Mutating a minibinder against CutA

The target was the divalent-cation tolerance protein CutA from a Marinimicrobia bacterium.

Target sequence: MTIVSYILLQSTTDSLSIAKNLSKKLVDKKLSPCVHIIHSPNTYYKWEGETISTKEYIILIKTNNLNKEKIISLLNKEHNYNNPEILSRSFTIESKDYIKWFDKELNE

Starting binder: NNSNASPENQPIIDVLERQIKALDVPKYARFDQRHEAQKKLAAAEGDGDAVGAAKYEREIATLNREIQAIARMQDAKYEIIEMLQ

Backbone model:
């Protein structure tokens, strides 16, 4: 019996076109039933000794443990950054009807 | 306000969307070329081939710049679409 856990993956890009490409492909390949693109108009970090602010898009990917590694591979291959941020955390789905839809829209 | 695009702007938006989609072709080709160059770099490093490794590092740097340029062209077109909606 395979234990399924739900994973929220997060990556960022400064390019809307990259975020849209990744999001569409993730849904089309049934790697995620729902991907959010969240605009981050002010993202702060150190660059060459200075604190700078840039515009970024957060790609928030709802999925499960079975699809996690395939998503990480896609993010690394089709990102405009060579070393993209990729973060993961677990979550619980609180609605049984939502679970049925979620699982139906994913690969095994 | 997220109002629908006005009818007079829709033909312009359609052209921009087609241009964005067409640019995916050279962008994805460069993703594949970068992936292959990264494999060749690893092989050159494993063989101690410093000349080959330097060559592939330059190819990867060029591909990264080209990918960024294509993405910026697409993003500029998305900004125009946003203004027209």
């Amino acid at each position: 019996m395979t234990i399924v856990s739900y994973i929220l993956l997060q990556s960022t890009t400064d390019s809307l076109s990259i975020a849209k490409n990744l999001s569409k492909k993730l849904v089309d390949k049934k790697l995620s039933p729902c991907v959010h693109i969240i605009h981050s108009p002010n993202t702060y970090y150190k660059w060459e000794g200075e604190t700078i602010s840039t515009k970024e898009y957060i790609i928030l990917i709802k999925t499960n443990n079975l699809n996690k590694e395939k998503i990480i591979s896609l993010l690394n291959k089709e990102h405009n950054y060579n070393n993209p941020e990729i973060l993961s955390r677990s979550f619980t789905i609180e609605s049984k009807d939502y679970i049925k839809w979620f699982d139906k829209e994913l690969n095994e | 306000n997220n109002s629908n695009a006005s009818p007079e702007n829709q033909p312009i938006i359609d052209v921009l969307e087609r241009q964005i989609k067409a640019l995916d072709v050279p962008k994805y080709a460069r993703f594949d070329q970068r992936h292959e160059a990264q494999k060749k770099l690893a092989a050159a490093e494993g063989d101690g081939d410093a000349v080959g490794a330097a060559k592939y590092e330059r190819e990867i740097a060029t591909l990264n710049r080209e990918i960024q340029a294509i993405a910026r062209m697409q993003d500029a077109k998305y900004e125009i679409i946003e203004m027209l909606q």

All structures and outcomes here were computed, and none was tested in the lab.

Trial 1. D24T replaced an aspartate in binder helix 1 that hydrogen-bonded to target N21. Against the starting design, predicted binding favored the parent by a wide margin. The variant had no reliable pose. Losing that bond may have mattered in this background, but the cause was unclear.

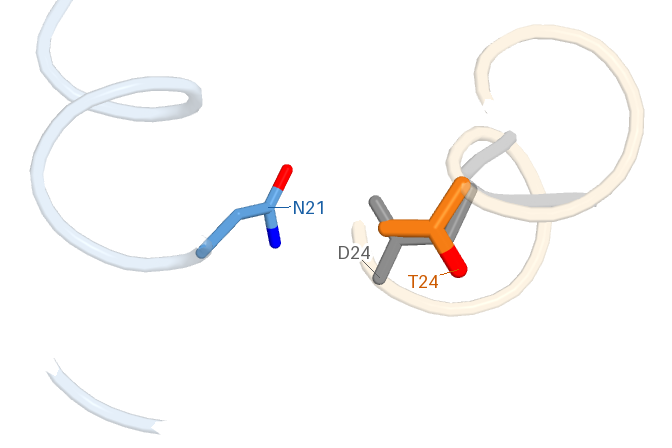
D24T overlaid on the parent's pose near target N21, with the old side chain gray, the new one orange and the target blue. These views use one predicted model apiece and draw its polar contacts as dashes; the discussion ignores those that don't recur across predictions.

Trial 2. Q68N shortened a helix 2 side chain that hydrogen-bonded to target N80. Given this mutation, the model expected improved binding. N68 kept the bond, so perhaps the shorter, less flexible amide suited the distance to that loop. This became the parent.

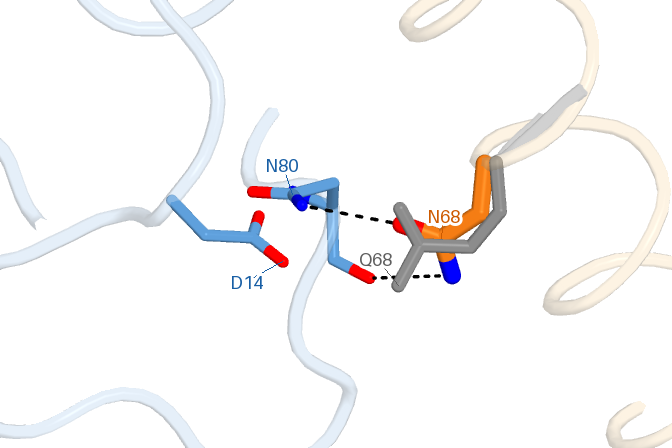
Q68N with target D14 and N80.

Trial 3. H35F changed a helix 1 ring that rested against target K77. It was predicted to roughly preserve affinity, and the parent stayed. Phenylalanine made the same contact, suggesting that histidine's polar atoms added little there.

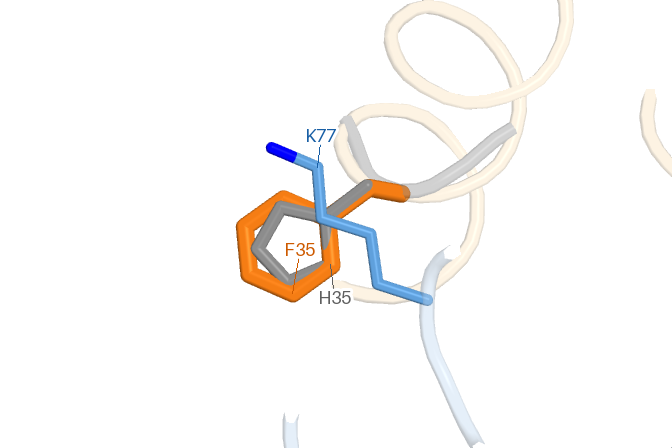
H35F beside target K77.

Trial 4. F31K+N64S+N68G+A71M involved both helices. F31 had packed against target E78 and H79, N64 had grazed target N82, N68 had bonded to target N80, and A71 had touched target I18. The model reported severely impaired binding and could not place the variant with confidence. The lost ring, lost amide or added bulk at 71 could each have contributed.

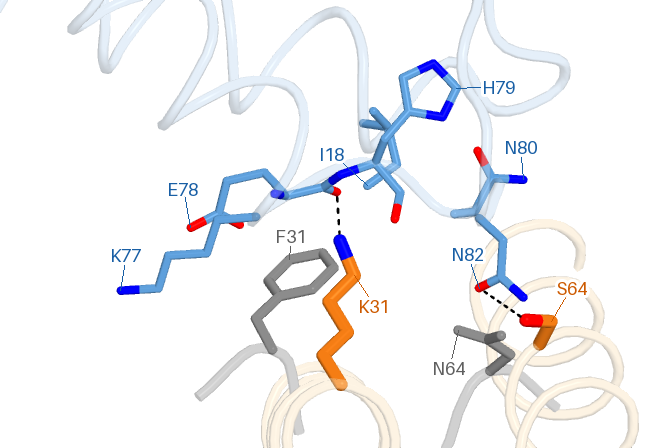
F31K and N64S with target I18, K77, E78, H79, N80 and N82.

Trial 5. K40L swapped a helix 1 lysine that had no lasting target contact. Predicted binding against the parent was about a tie, and the mutation was dropped. Leucine made no stable contact either, which probably explained the indifference.

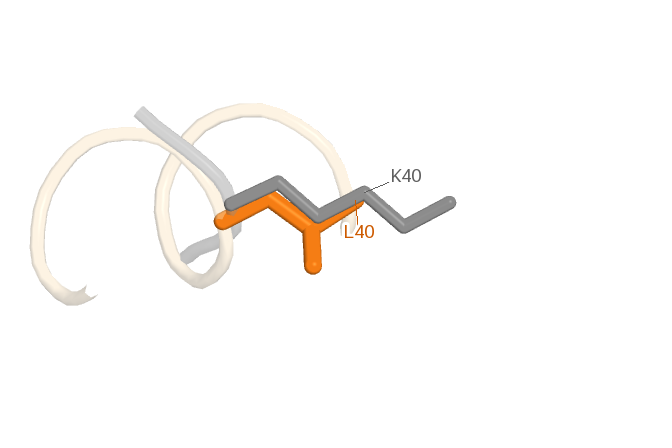
K40L, with no target residue near enough to draw.

Trial 6. In D24T+K27R+D32N+Y78H, the old helix 1 residues had brushed target N21 (D24), contacted target I18 and N21 (K27), and formed a salt bridge with target K77 (D32). Y78, in helix 2, had lain against target L16, S17 and K20. The model expected greatly diminished binding, and no dependable pose emerged. Neutralizing position 32 and shrinking the ring at 78 were plausible costs, though neither was isolated.

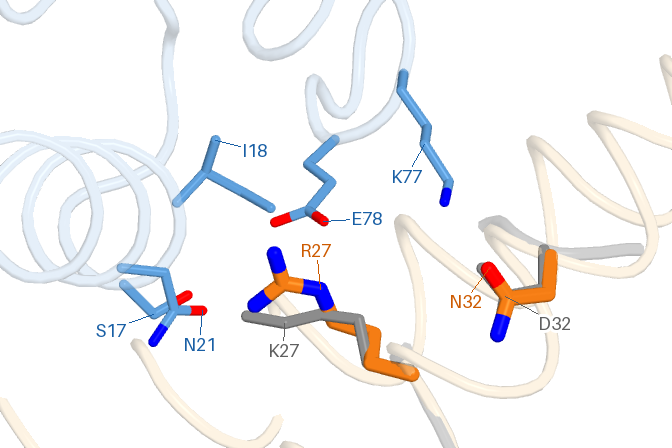
K27R and D32N overlaid on the parent's pose, with target S17, I18, N21, K77 and E78.

Trial 7. D32E+H35F+Q38K+Q74S altered the two helix 1 residues contacting target K77, plus the glutamines bonded to target N82 (Q38, helix 1) and S17 (Q74, helix 2). The set was predicted to enhance affinity and became the parent. E32 and F35 still engaged target K77, K38 bonded to both the side chain and backbone of target N82, and S74 only skimmed target S17. Binder D24 and Y28 gained hydrogen bonds to target N21, while K27 lost its own. Lysine's reach to the backbone may have helped, but no single mutation could be credited.

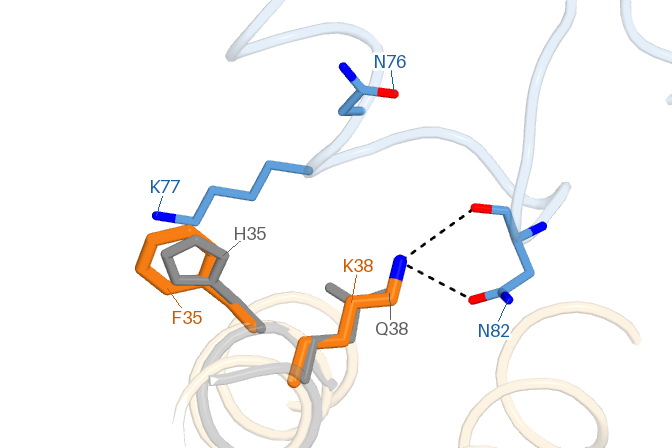
Q38K and H35F with target N76, K77 and N82.

Trial 8. K27R+E32R+F35D+K38E rewrote helix 1 positions touching target I18 (K27), K77 (E32 and F35) and N82 (K38). The model reported heavily impaired binding. R27 bonded to target S17 instead, R32 and E38 had no steady partners, D35 hardly reached target K77, and binder A71 left target I18. The charge reversals were likely suspects: arginine should repel the target's lysine, and glutamate cannot donate hydrogen bonds as lysine does.

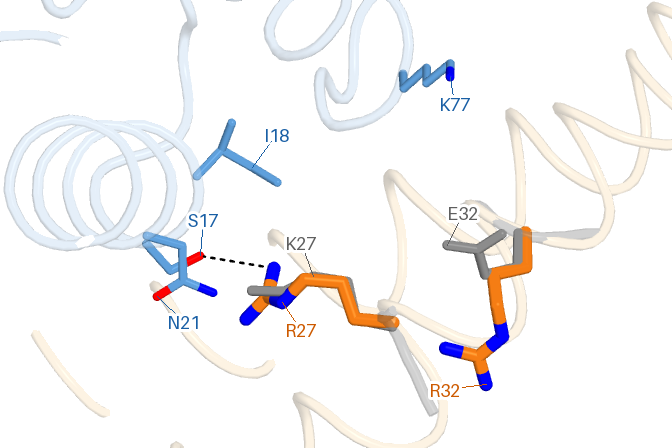
K27R and E32R with target S17, I18, N21 and K77.

Trial 9. F31L+E32D+K38E+D75Q changed the helix 1 contacts with target E78 and H79 (F31), K77 (E32) and N82 (K38). It also replaced D75 in helix 2, which hydrogen-bonded to target S15 and S17 and to the backbone of L16 and S17. Predicted binding strongly favored the parent. With no trustworthy pose, blame was uncertain, though a longer, neutral glutamine would probably struggle to reproduce that aspartate's network.

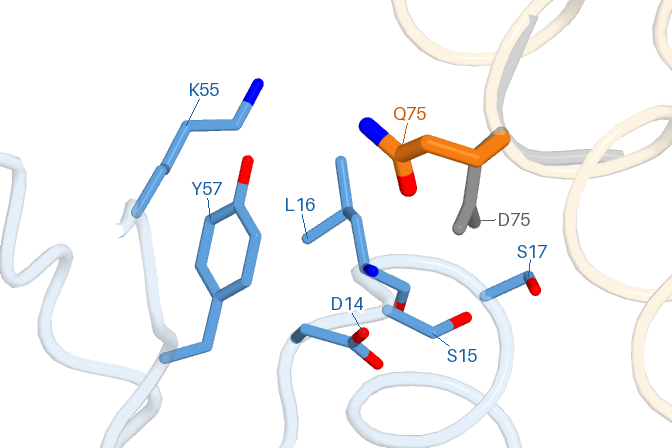
D75Q overlaid on the parent's pose, with target D14, S15, L16, S17, K55 and Y57.

Trial 10. A71N enlarged a helix 2 residue that sat against target I18. The model expected sharply diminished binding. N71 touched target S15 and I18 and bonded to S17, and binder K27 moved from target I18 to S17. Meanwhile, binder I67 and N68 both lost target N80. The larger side chain seemed to shift the interface, costing more than its new bond repaid.

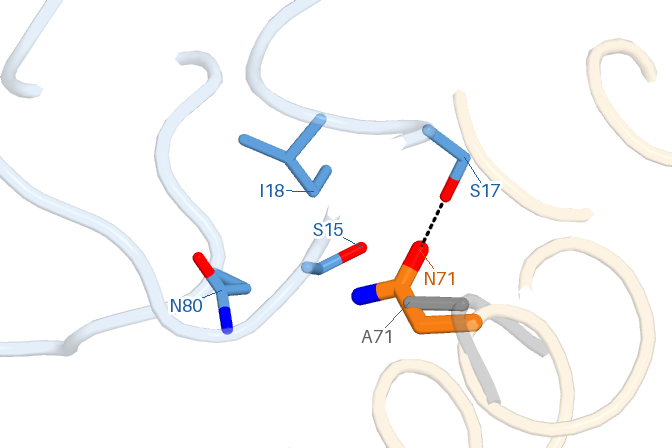
A71N with target S15, S17, I18 and N80.

Trial 11. E32D shortened the helix 1 acid paired with target K77. It was predicted to leave affinity about the same, so E32 stayed. The salt bridge survived, presumably because the flexible lysine could meet an acid of either length.

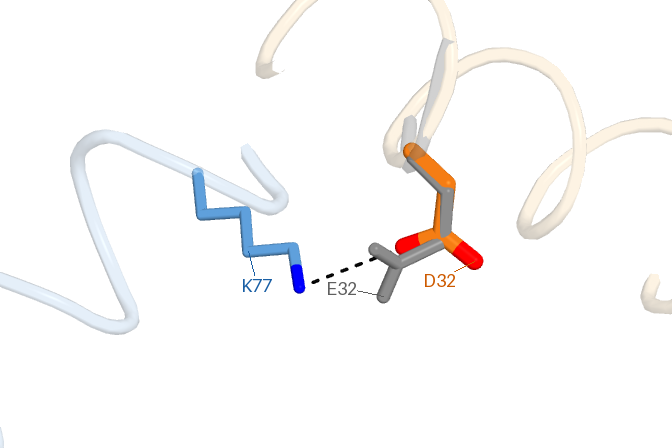
E32D beside target K77.

Trial 12. D75G removed the helix 2 side chain bonded to target S15, L16 and S17. The model reported badly impaired binding. Glycine scarcely touched those residues, and new bonds from binder K27, N64 and the A71 backbone to target S17, N82 and S15, respectively, did not compensate. Aspartate suits the exposed backbone NH groups at the start of a target helix, a role glycine could not fill. Glycine may also have loosened the binder's helix.

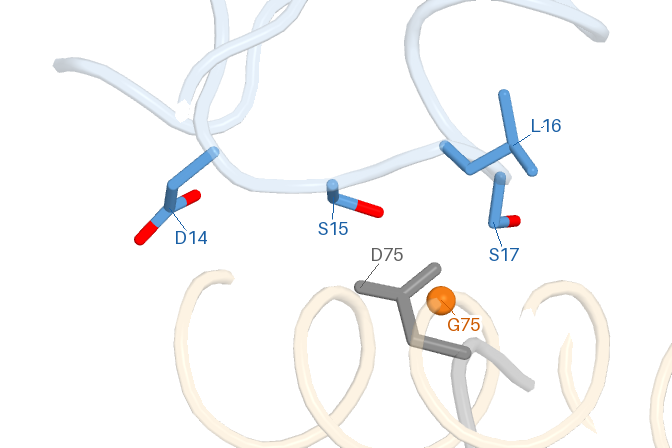
D75G with target D14, S15, L16 and S17.

Trial 13. K27L replaced a helix 1 lysine that leaned on target I18. In predicted binding against the parent, the advantage went to the variant, which became the new parent. L27 kept that contact, binder N64 gained a bond to target N82, and Y28 lost its bond to target N21. Leucine probably suited the hydrophobic isoleucine better than a charged side chain did.

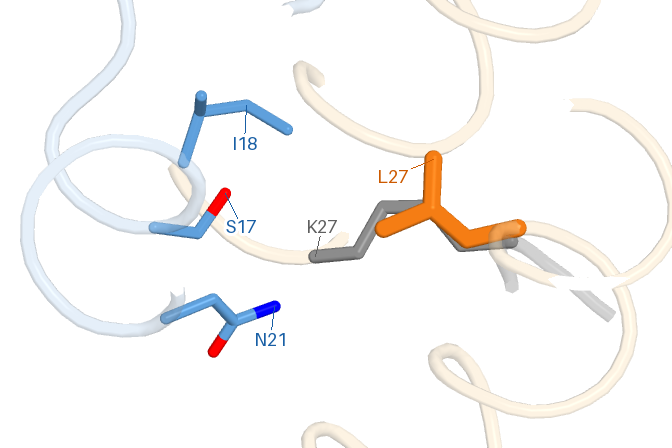
K27L with target S17, I18 and N21.

Trial 14. P11A+Y28K+F31L+F35H changed a proline away from the interface and the helix 1 rings on target E78 (Y28), E78 and H79 (F31), and K77 (F35). The model expected diminished binding. A11 and K28 had no steady contacts, L31 reached only target E78, and H35 stayed on target K77. Binder R34 traded the backbone of target K77 for that of N80. Since histidine and phenylalanine had tied at 35, lost packing at 28 and 31 seemed the likelier cause.

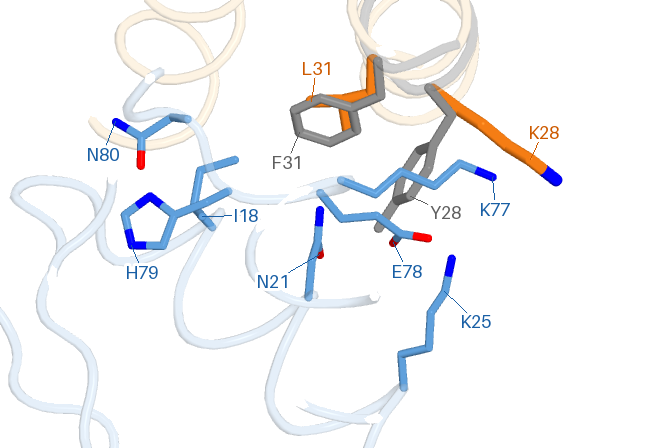
F31L and Y28K with target I18, N21, K25, K77, E78, H79 and N80.

Trial 15. D24T returned, now in a parent carrying L27, with D24 in helix 1 bonded to target N21. It was predicted to roughly preserve affinity and was not adopted. T24 only grazed target N21, and binder Y28 slipped off target E78. The contrast with trial 1 suggested that the intervening mutations had made the interface less dependent on D24.

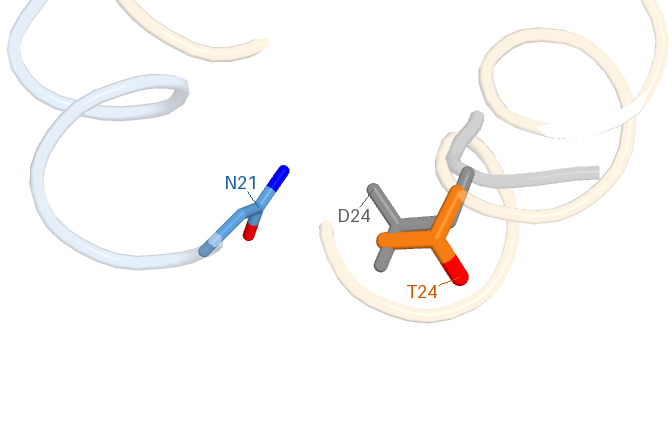
D24T beside target N21.

Trial 16. D24T+F35E+E66Q+S74M changed the helix 1 contacts with target N21 (D24) and K77 (F35). In helix 2, E66 had no regular partner and S74 lightly touched target S17. The model reported impaired binding. T24 again brushed target N21, E35 packed against target K77 without a salt bridge, Q66 made no stable contact, and M74 lay on target S17. Binder Y28 lost target E78, and K38 lost the backbone of target N82. D24T alone had been tolerated, which pointed to the other mutations or their combination.

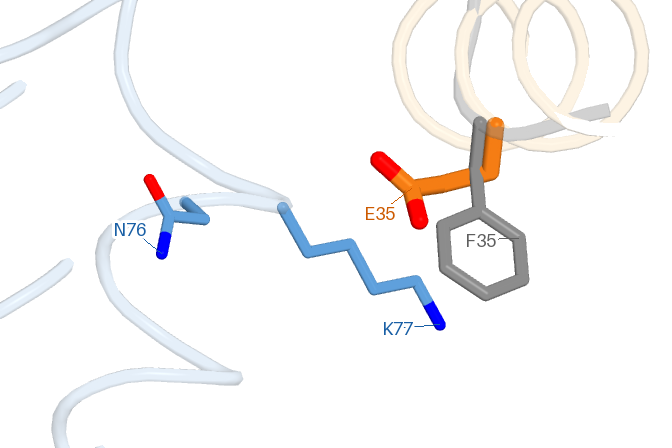
F35E with target N76 and K77.

Trial 17. I67F put a ring in place of a helix 2 isoleucine packed against target N80. Predicted binding favored the parent by a large margin. F67 still touched target N80, but binder N64 lost its bond to target N82, and the A71 backbone lost its bond to target S17. The extra bulk may have nudged the helix out of position.

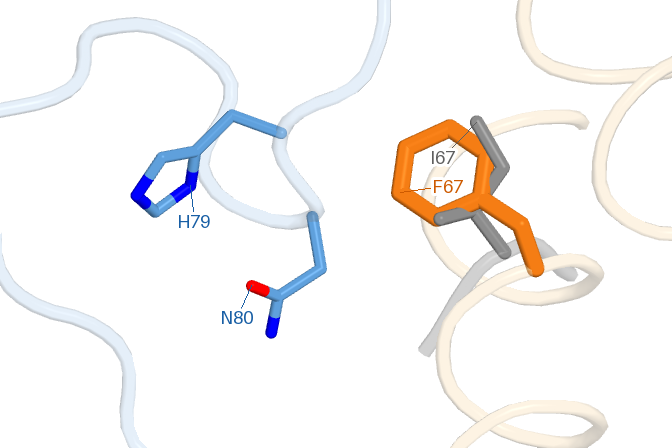
I67F with target H79 and N80.

The best design came from trial 13. It carried K27L+D32E+H35F+Q38K+Q68N+Q74S, had a confidently modelled interface, and was predicted to bind far better than the start.

Final binder: NNSNASPENQPIIDVLERQIKALDVPLYARFEQRFEAKKKLAAAEGDGDAVGAAKYEREIATLNREINAIARMSDAKYEIIEMLQ

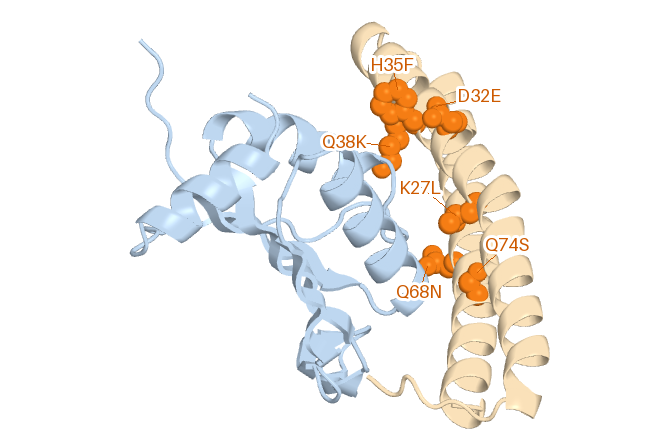
The final complex, with the target pale blue, the binder pale orange and side chains differing from the start as orange spheres.

For this target, the predictions favored a binder that held two patches. On the first, binder D75 anchored target S15 to S17, with Y78 packed alongside, leucine at 27 against target I18, and a small alanine at 71. Binder D24 added a bond to target N21 that became dispensable in the improved design.

On the second patch, target K77 to N82, the predictions favored an acid of either length at binder position 32, isoleucine at 67 and asparagine at 68. Histidine and phenylalanine both served at 35. The rings at 28 and 31 and the hydrogen bonds from R34, K38 and N64 also looked worth keeping, though none was changed alone.

The clearest things to avoid were removing the D75 side chain and adding bulk at 67 or 71. Reversing the charge at 32 or 38 also looked costly, but was only tried alongside other mutations.